User: The target is an XRE family transcriptional regulator from Dickeya.

Target sequence: MQTEEQRRAFGQRLKALRNQQRRTQKDIAARIGVQLSQYNKYESGMHIPPADKLIQLSELFSTTIDHLLRGSHDELAPISNTRLMERFKALAQCLPEEQETVIKLIDAVVVKHRVESAMRPIDQEKDN

Starting antibody Fv, numbered sequentially along each chain: VH: QVQLVQSGAEVKKPGASVKVSCKGSGYTFTRYDIHWVRQAPGQRLEWIGEIDTYYGATRYNQKFKGRVTLTVDISASTAYMELSSLRSEDTAVYYCARNEYSPEYDFIWGQGTLVTVSS VL: DVVMTQSPLSLPVTPGEPASISCRSSQSFVDPDVEVEVNWYLQKPGQSPQLLIYGDSNRYSGVPDRFSGSGSGTDFTLKISRVEAEDVGVYYCMQDIIIPATFGQGTKVEIK

Predicted structure:
């Protein structure tokens, strides 16, 4: 996180994650134990949080420190829905056949969504 | 012990530029942001901008759009504010202040620099 | 910009009596879900401002306990439980959460 552009992108990711949880900057600052003014500087890209605060933010937003610092550079995005994340964690302890059943359900819901929202360039439409 | 010492008073004509210095001593310069604030005679305090002394990141009051530049010289423990295209309404005392938010909010001001813009 | 409005603008006081200064913040259109906190400064005649209270209610190091701050939402208050002669000057509320940072008009406290 050395360039101004990289720091601004970090701050924008924090803001997006906070807005997805519908929380104020004051609430996040209190939860990680920093002054509101300091948290505001994280979201603006003026400052990068120290390691202990990065850990706390990653846990609070249910994402990785790598995603916070570098963003999504693969096709997987962090899951921001806390209820959904908790279910996936619980699912990891279930039997493989139970996990496969849920995977098939997820696939069906995602395919339905894509069909309903599809733009129609023939060669770009994908079943996932 | 902790001090912010600013450069001396300046008299400028309209259209000129001014560069005010702010030297920090008695502390680790790169651990604190530097803010710039001005106070015109009889007016409230007005925030100009801030600079992170480690990364050089800046935030500016858009009122000064394109006229203000904040810089630092880490080796000299000195911050600079340059204001260009001066007008008579830029006559004010200009303050620098250092600021840290963690672990404790800490905001310490320099002595001020009078800049007078007159024809 | 967030406008900080102080009341009163002039506050003559008798030493030993309490004083109270109000500050109200306007609503931000840019970040309506960002709440501000207020800092309080005292500017004595001929001096730079000095910090008294930060984050609504935290006393800065070395500030006497007769100074207290409170507030929530858009309404903030500085109280001096017993005014002393050394407390004269102009008091400013300030927010530095929503850029640009902004100051109130100032409240001039003087001995009557």
């Amino acid at each position: 996180m050395q360039t101004e552009e990289q720091r601004r992108a970090f701050g924008q990711r924090l803001k997006a994650l906070r807005n997805q949880q519908r929380r104020t900057q004051k609430d996040i600052a209190a939860r990680i134990g920093v002054q509101l003014s300091q948290y505001n500087k994280y979201e603006s890209g003026m400052h990068i949080p120290p390691a202990d605060k990065l850990i706390q933010l990653s846990e609070l937003f249910s994402t990785t420190i790598d995603h916070l610092l570098r963003g999504s550079h693969d096709e997987l995005a962090p899951i921001s829905n806390t209820r959904l994340m908790e279910r996936f964690k619980a699912l990891a302890q279930c039997l493989p056949e139970e996990q496969e059943t849920v995977i098939k359900l997820i696939d069906a819901v995602v395919v339905k969504h894509r069909v309903e929202s599809a733009m129609r360039p023939i060669d770009q439409e994908k079943d996932n | 012990q902790v001090q912010l010492v600013q450069s001396g008073a300046e008299v400028k004509k309209p259209g000129a530029s001014v560069k005010v210095s702010c030297k920090g001593s008695g502390y680790t310069f790169t651990r604190y942001d530097i803010h710039w604030v001005r106070q015109a005679p009889g007016q409230r305090l007005e925030w100009i901008g801030e600079i992170d002394t480690y990364y050089g990141a800046t935030r500016y009051n858009q009122k000064f759009k394109g006229r203000v530049t904040l810089t630092v010289d880490i080796s000299a423990s000195t911050a600079y504010m340059e204001l260009s295209s001066l007008r008579s309404e830029d006559t004010a005392v200009y303050y620098c202040a250092r600021n840290e938010y963690s672990p404790e909010y800490d905001f310490i001001w320099g002595q001020g620099t009078l800049v007078t813009v007159s024809s | 910009d967030v406008v900080m409005t102080q009341s009163p603008l002039s506050l003559p006081v008798t030493p030993g009596e309490p004083a109270s200064i109000s500050c109200r913040s306007s609503q931000s259109f840019v970040d309506p879900d960002v709440e501000v906190e207020v800092n309080w400064y005292l500017q004595k005649p001929g001096q730079s401002p000095q910090l008294l209270i930060y984050g609504d209610s935290n006393r800065y190091s070395g500030v006497p306990d007769r100074f207290s701050g409170s507030g929530s939402g858009t309404d903030f208050t500085l109280k001096i439980s017993r005014v002393e002669a050394e407390d004269v000057g102009v008091y400013y509320c300030m927010q530095d959460i929503i850029i640009p940072a902004t100051f109130g008009q100032g409240t001039k406290v003087e001995i009557k």

Advisor: All structures and binding effects here are model predictions, not experimental findings.

User: Would VH D33T + D52L be a step backward for this binder?

Advisor: Yes, predicted binding worsens. In CDR-H1, VH Thr33 keeps the hydrogen bond to target His47 but loses aspartate's salt bridge with Lys41. In CDR-H2, VH Leu52 rests against target Met46 and His47 instead of hydrogen bonding to the histidine. VH Arg59 also lets go of target Asn40 and Ser44. Losing polar contacts without replacement may be the cost, though neither mutation can be singled out.

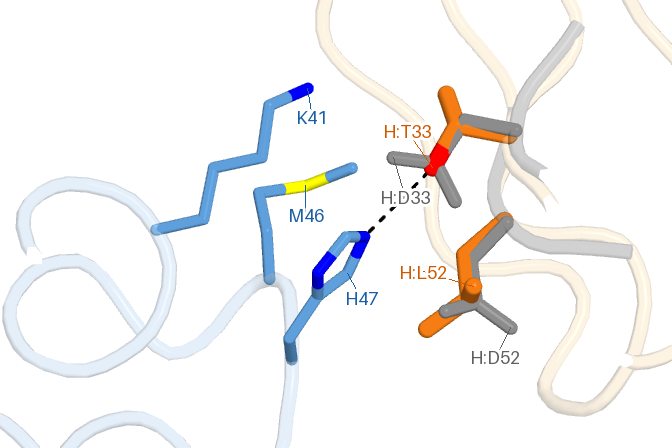
VH D33T + D52L by target Lys41, Met46 and His47, with the old binder overlaid on the new pose, old side chains gray, new ones orange and target residues blue. Each close-up shows one of several predicted models, with close polar atoms joined by dashes; a bond that most other predictions lack is treated as absent in the text.

User: Does the VH Y101R + VL I97F variant bind more tightly than the reference, our best design so far?

Advisor: No, it is predicted to bind less tightly. VH Tyr101 in CDR-H3 lies against target Gln38 and Lys41 and hydrogen bonds to the lysine, whereas arginine contacts only His47. In CDR-L3, VL Phe97 touches target Gln25, Leu36 and Asn40, but loses isoleucine's Ser37 contact and backbone hydrogen bond to Asn40. Either positive charge near the lysine or a poorly fitting ring could be responsible.

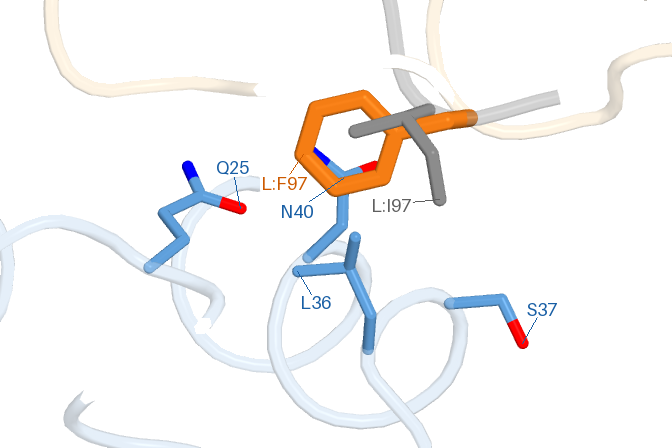
VL I97F with target Gln25, Leu36, Ser37 and Asn40.

User: Does VH A57E + VL E35W outperform the reference at binding?

Advisor: No, it is expected to underperform badly. In the reference, VH Ala57 in CDR-H2 sits against target Met46, and VL Glu35 in CDR-L1 pairs with target Lys26. The variant cannot be placed reliably, so its contacts are unknown. Putting a charge against methionine and removing a lysine's acidic partner are both plausible costs.

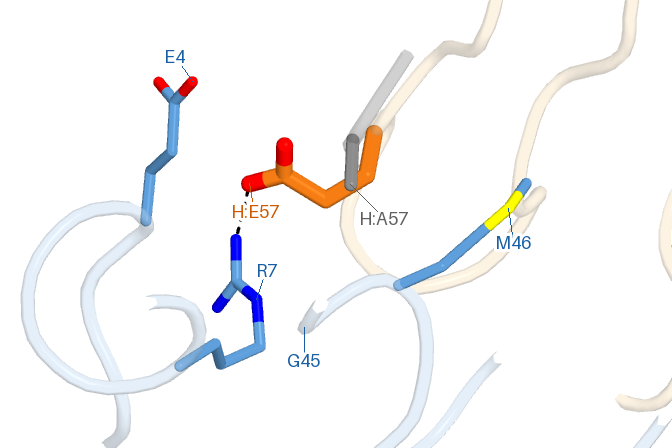
VH A57E with target Glu4, Arg7, Gly45 and Met46.

User: In which direction does VH S102Y + VL I97N push binding?

Advisor: Downward, in the predictions. VH Ser102 in CDR-H3 has no stable contact, while tyrosine reaches target Val34 and Lys53. VL Asn97 retains target Leu36 and the backbone hydrogen bond to Asn40, but loses Ser37. A polar amide may suit this patch less well than isoleucine, although the tyrosine could also contribute.

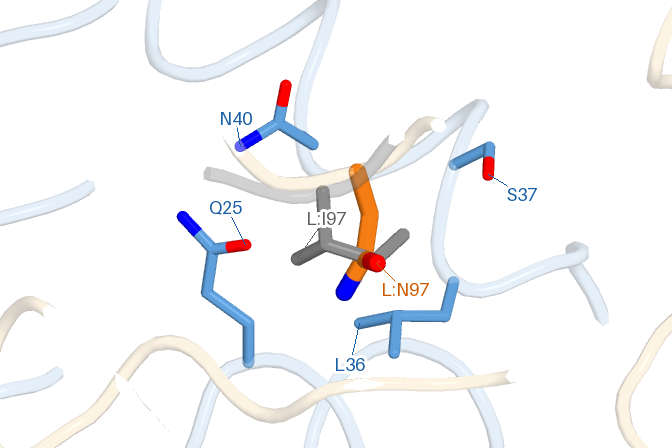
VL I97N with target Gln25, Leu36, Ser37 and Asn40.

User: Would VH Y55D + VL D33Q set the binder back?

Advisor: Yes, modelled binding worsens. VH Asp55 in CDR-H2 replaces tyrosine's packing against target Arg7 with a salt bridge, while VL Gln33 in CDR-L1 reduces a salt bridge with target Arg18 to a hydrogen bond. Despite gains elsewhere in VL, neighbouring CDR-H2 residues lose contacts with target Ser44, Met46 and His47, suggesting that the aromatic ring helps seat this loop.

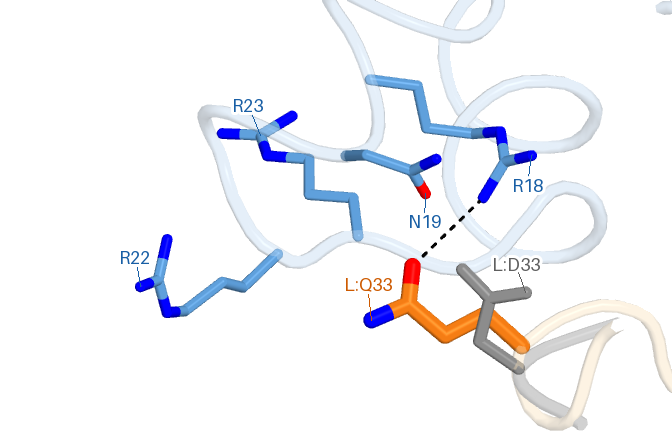
VL D33Q with target Arg18, Asn19, Arg22 and Arg23.

User: Does the VH P103E variant bind more tightly than the reference?

Advisor: Yes, more tightly by prediction, and it becomes the reference. VH Pro103 in CDR-H3 makes no lasting contact. Glutamate forms a salt bridge with target Lys53 and a backbone hydrogen bond to Gln35, and VH Tyr101 gains a backbone hydrogen bond to target Gln38. The benefit could come from the charge, from freeing the backbone of proline's ring, or both.

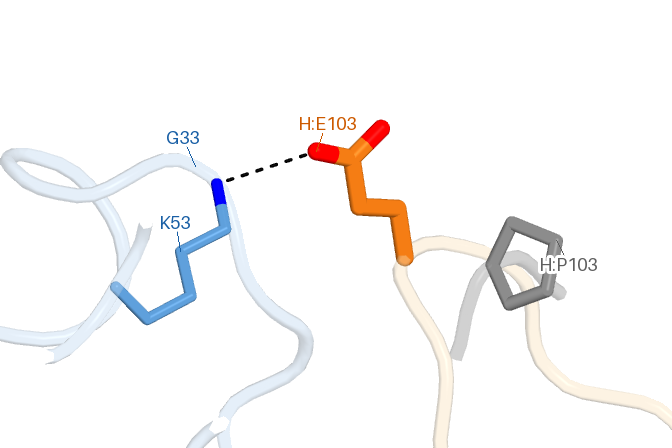
VH P103E with target Gly33 and Lys53.

User: Does VH N99Q + VL I99V outperform this new reference?

Advisor: No, they are predicted to perform alike, so the reference stays. At VH position 99 in CDR-H3, glutamine hydrogen bonds to target Lys41 just as asparagine does. At VL position 99 in CDR-L3, neither isoleucine nor valine consistently touches the target. Both mutations preserve the existing chemistry.

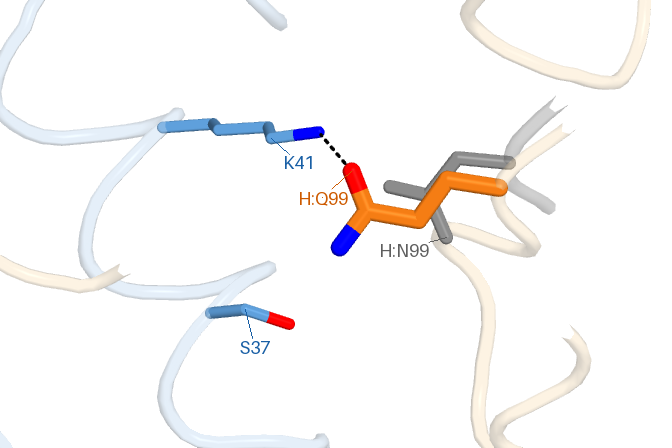
VH N99Q with target Ser37 and Lys41.

User: Which way does VL I97N alone push binding?

Advisor: Computed binding goes down. VL Asn97 again keeps target Leu36 and the backbone bond to Asn40 while losing Ser37. New contacts from VL Glu35 and Asp56 to target Lys26 do not make up for it. This isolates the mutation as unfavorable, probably because isoleucine's branched hydrocarbon fits this helical surface better.

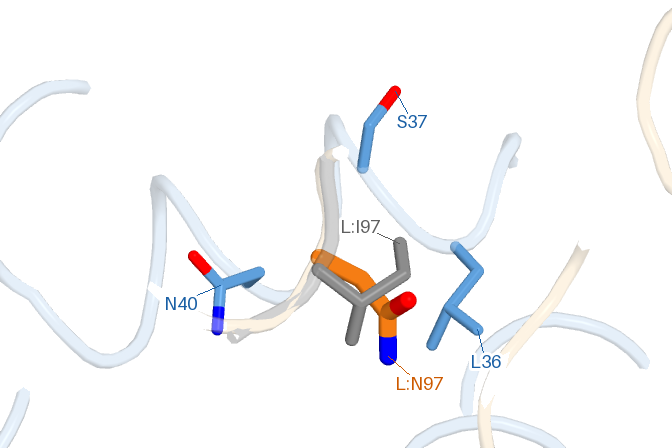
VL I97N by target Leu36, Ser37 and Asn40, with the old binder overlaid on the new pose.

User: Would VH E50R be a step backward?

Advisor: Yes, predicted binding worsens sharply. VH Glu50 in CDR-H2 forms a salt bridge with target Lys41 and leans on Met46. Arginine still touches both, but brings a positive charge next to the lysine. VH Ala57 also loses target Met46, and VH Arg59 gives up target Asn40 for other partners. Turning attraction into repulsion is the likeliest cause.

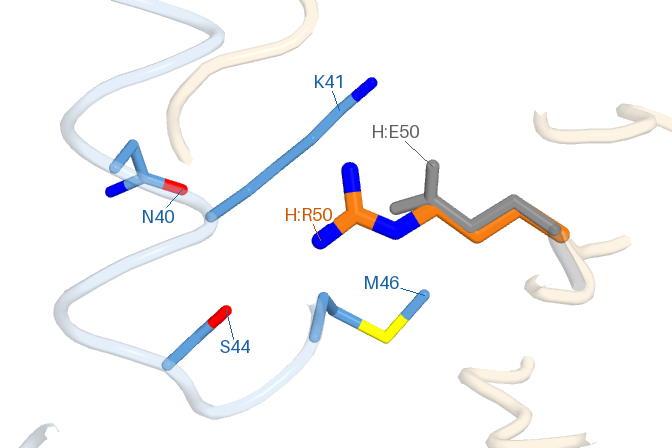
VH E50R with target Asn40, Lys41, Ser44 and Met46.

User: Does VH N99E + VL D96E hold the target more tightly than the reference does?

Advisor: Yes, it is modelled as tighter, and both mutations carry forward. VH Glu99 turns the hydrogen bond with target Lys41 into a salt bridge. In CDR-L3, VL Glu96 settles against target Ser37, which the shorter aspartate only grazes. VH Tyr101 gains contacts with target Ser37 and Lys41 but loses its backbone bond to Gln38, and VH Glu103 loses its links to target Gln35 and Lys53. Extra negative charge beside Lys41 plausibly outweighs those losses, though the mutations are not separated.

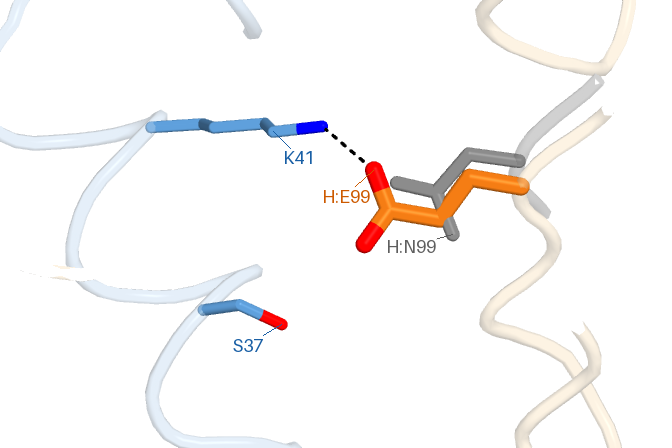
VH N99E with target Ser37 and Lys41.

User: Does the VH D33G + T58L variant outperform that reference?

Advisor: No, their predicted binding is similar, and neither mutation is kept. VH Gly33 gives up aspartate's contacts with target Lys41 and His47, while VH position 58 in CDR-H2 only brushes target Met46 either way. New salt bridges, from VL Glu96 to target Lys41 and from VL Asp33 to target Arg18, may compensate.

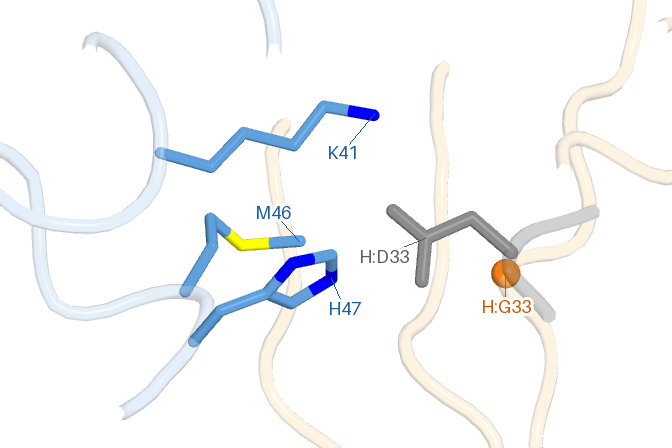
VH D33G with target Lys41, Met46 and His47.

User: In which direction does VH D52S + VL E96D move binding?

Advisor: Nowhere much; predicted binding stays put, as does the reference. VH Ser52 loses aspartate's hydrogen bond and packing with target His47, though VH Tyr55 picks up contact with that histidine. VL Asp96 leaves target Ser37 and only skims Asn40. Tolerance of this reversal hints that VH N99E matters more than VL D96E.

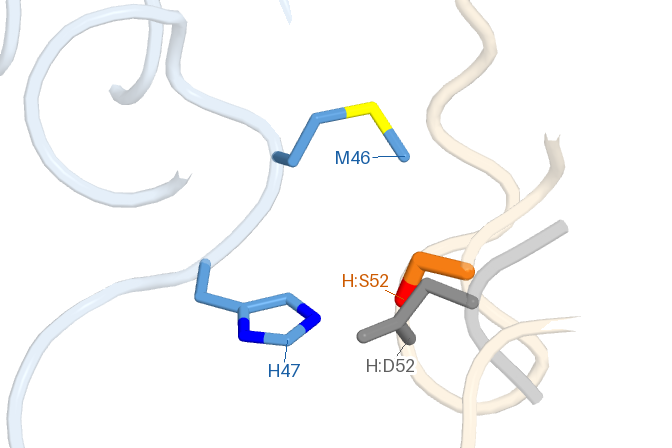
VH D52S with target Met46 and His47.

User: Would VH F29S + E100D be a step backward?

Advisor: No, a predicted step forward, making this the reference. Neither VH position 29 in CDR-H1 nor 100 in CDR-H3 holds a target contact before or after, so direct contacts do not explain it. Salt bridges appear from VL Glu37 to target Lys26 and from VL Glu96 to target Lys41, perhaps through a shift in how the loops sit.

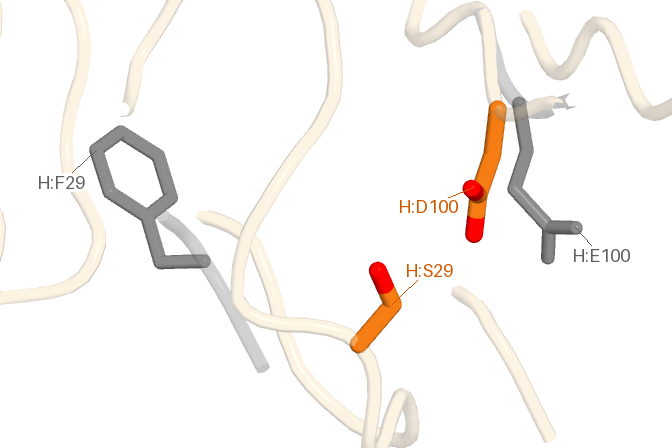
VH F29S + E100D, with the old binder overlaid on the new pose and no target residue near enough to draw.

User: Does VH D33I + VL E35A bind more tightly than the reference?

Advisor: No, it is expected to bind less tightly. VH Ile33 lies against target Lys41 and His47 without aspartate's salt bridge or hydrogen bond. VL Ala35 loses the salt bridge to target Lys26 and scarcely reaches Leu36. VH Asp52 gains a hydrogen bond to target His47, but VH Glu50 loses its pairing with target Lys41. Poorer charge matching at both lysines probably accounts for the decline.

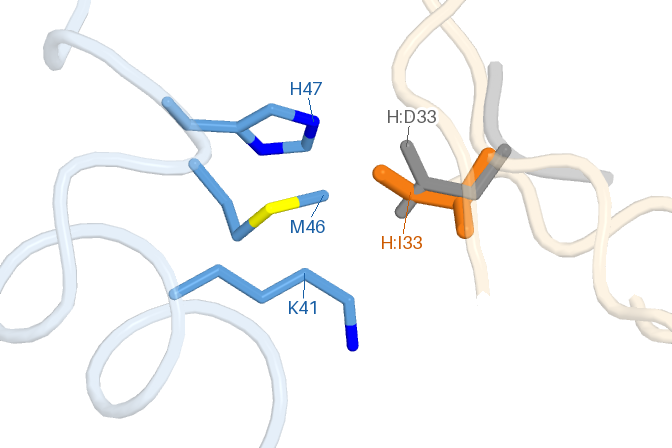
VH D33I with target Lys41, Met46 and His47.

User: Which design is best overall?

Advisor: The one carrying VH F29S + N99E + E100D + P103E and VL D96E. It is predicted to bind far better than the start, with a confidently modelled interface.

Final sequence: VH: QVQLVQSGAEVKKPGASVKVSCKGSGYTSTRYDIHWVRQAPGQRLEWIGEIDTYYGATRYNQKFKGRVTLTVDISASTAYMELSSLRSEDTAVYYCAREDYSEEYDFIWGQGTLVTVSS VL: DVVMTQSPLSLPVTPGEPASISCRSSQSFVDPDVEVEVNWYLQKPGQSPQLLIYGDSNRYSGVPDRFSGSGSGTDFTLKISRVEAEDVGVYYCMQEIIIPATFGQGTKVEIK

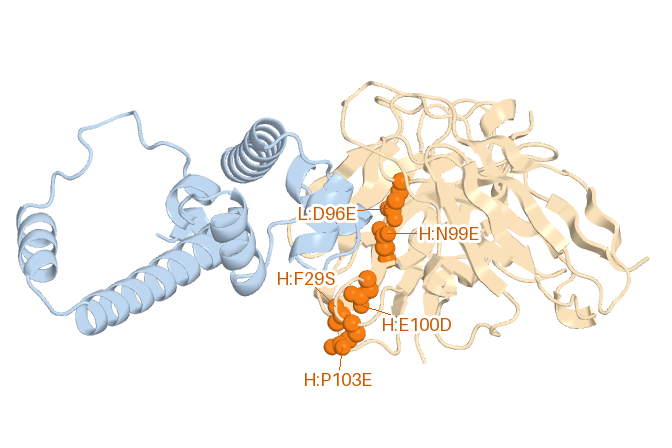
The whole final complex, with the target pale blue, the binder pale orange and side chains that differ from the start as orange spheres.

User: What does this target want from a binder?

Advisor: The predictions favor acidic side chains facing its lysines. Target Lys41 is central, surrounded by VH Asp33, Glu50 and Glu99 and VL Glu96. VL Glu35 and Glu37 pair with target Lys26, and VL Asp31 with target Lys15.

They also favor close packing around these charges: aromatic VH Tyr101 along target Ser37, Gln38 and Lys41, VH Tyr55 against target Arg7, small VH Ala57 against target Met46, and hydrophobic VL Ile97 against target Leu36 and Ser37. Glutamate is preferred to proline at VH 103, and VH Ser29 with Asp100 helps as a pair, although none of these keeps a steady contact in the final complex.

The clearest things to avoid are arginine at VH 50 and asparagine at VL 97. Replacing VH Tyr55, Ala57 or Tyr101, or VL Glu35, also looks unfavorable, though that evidence comes from paired mutations. VH Asp33 and Asp52 seem more negotiable, as glycine and serine respectively are tolerated in variants with extra acids around target Lys41.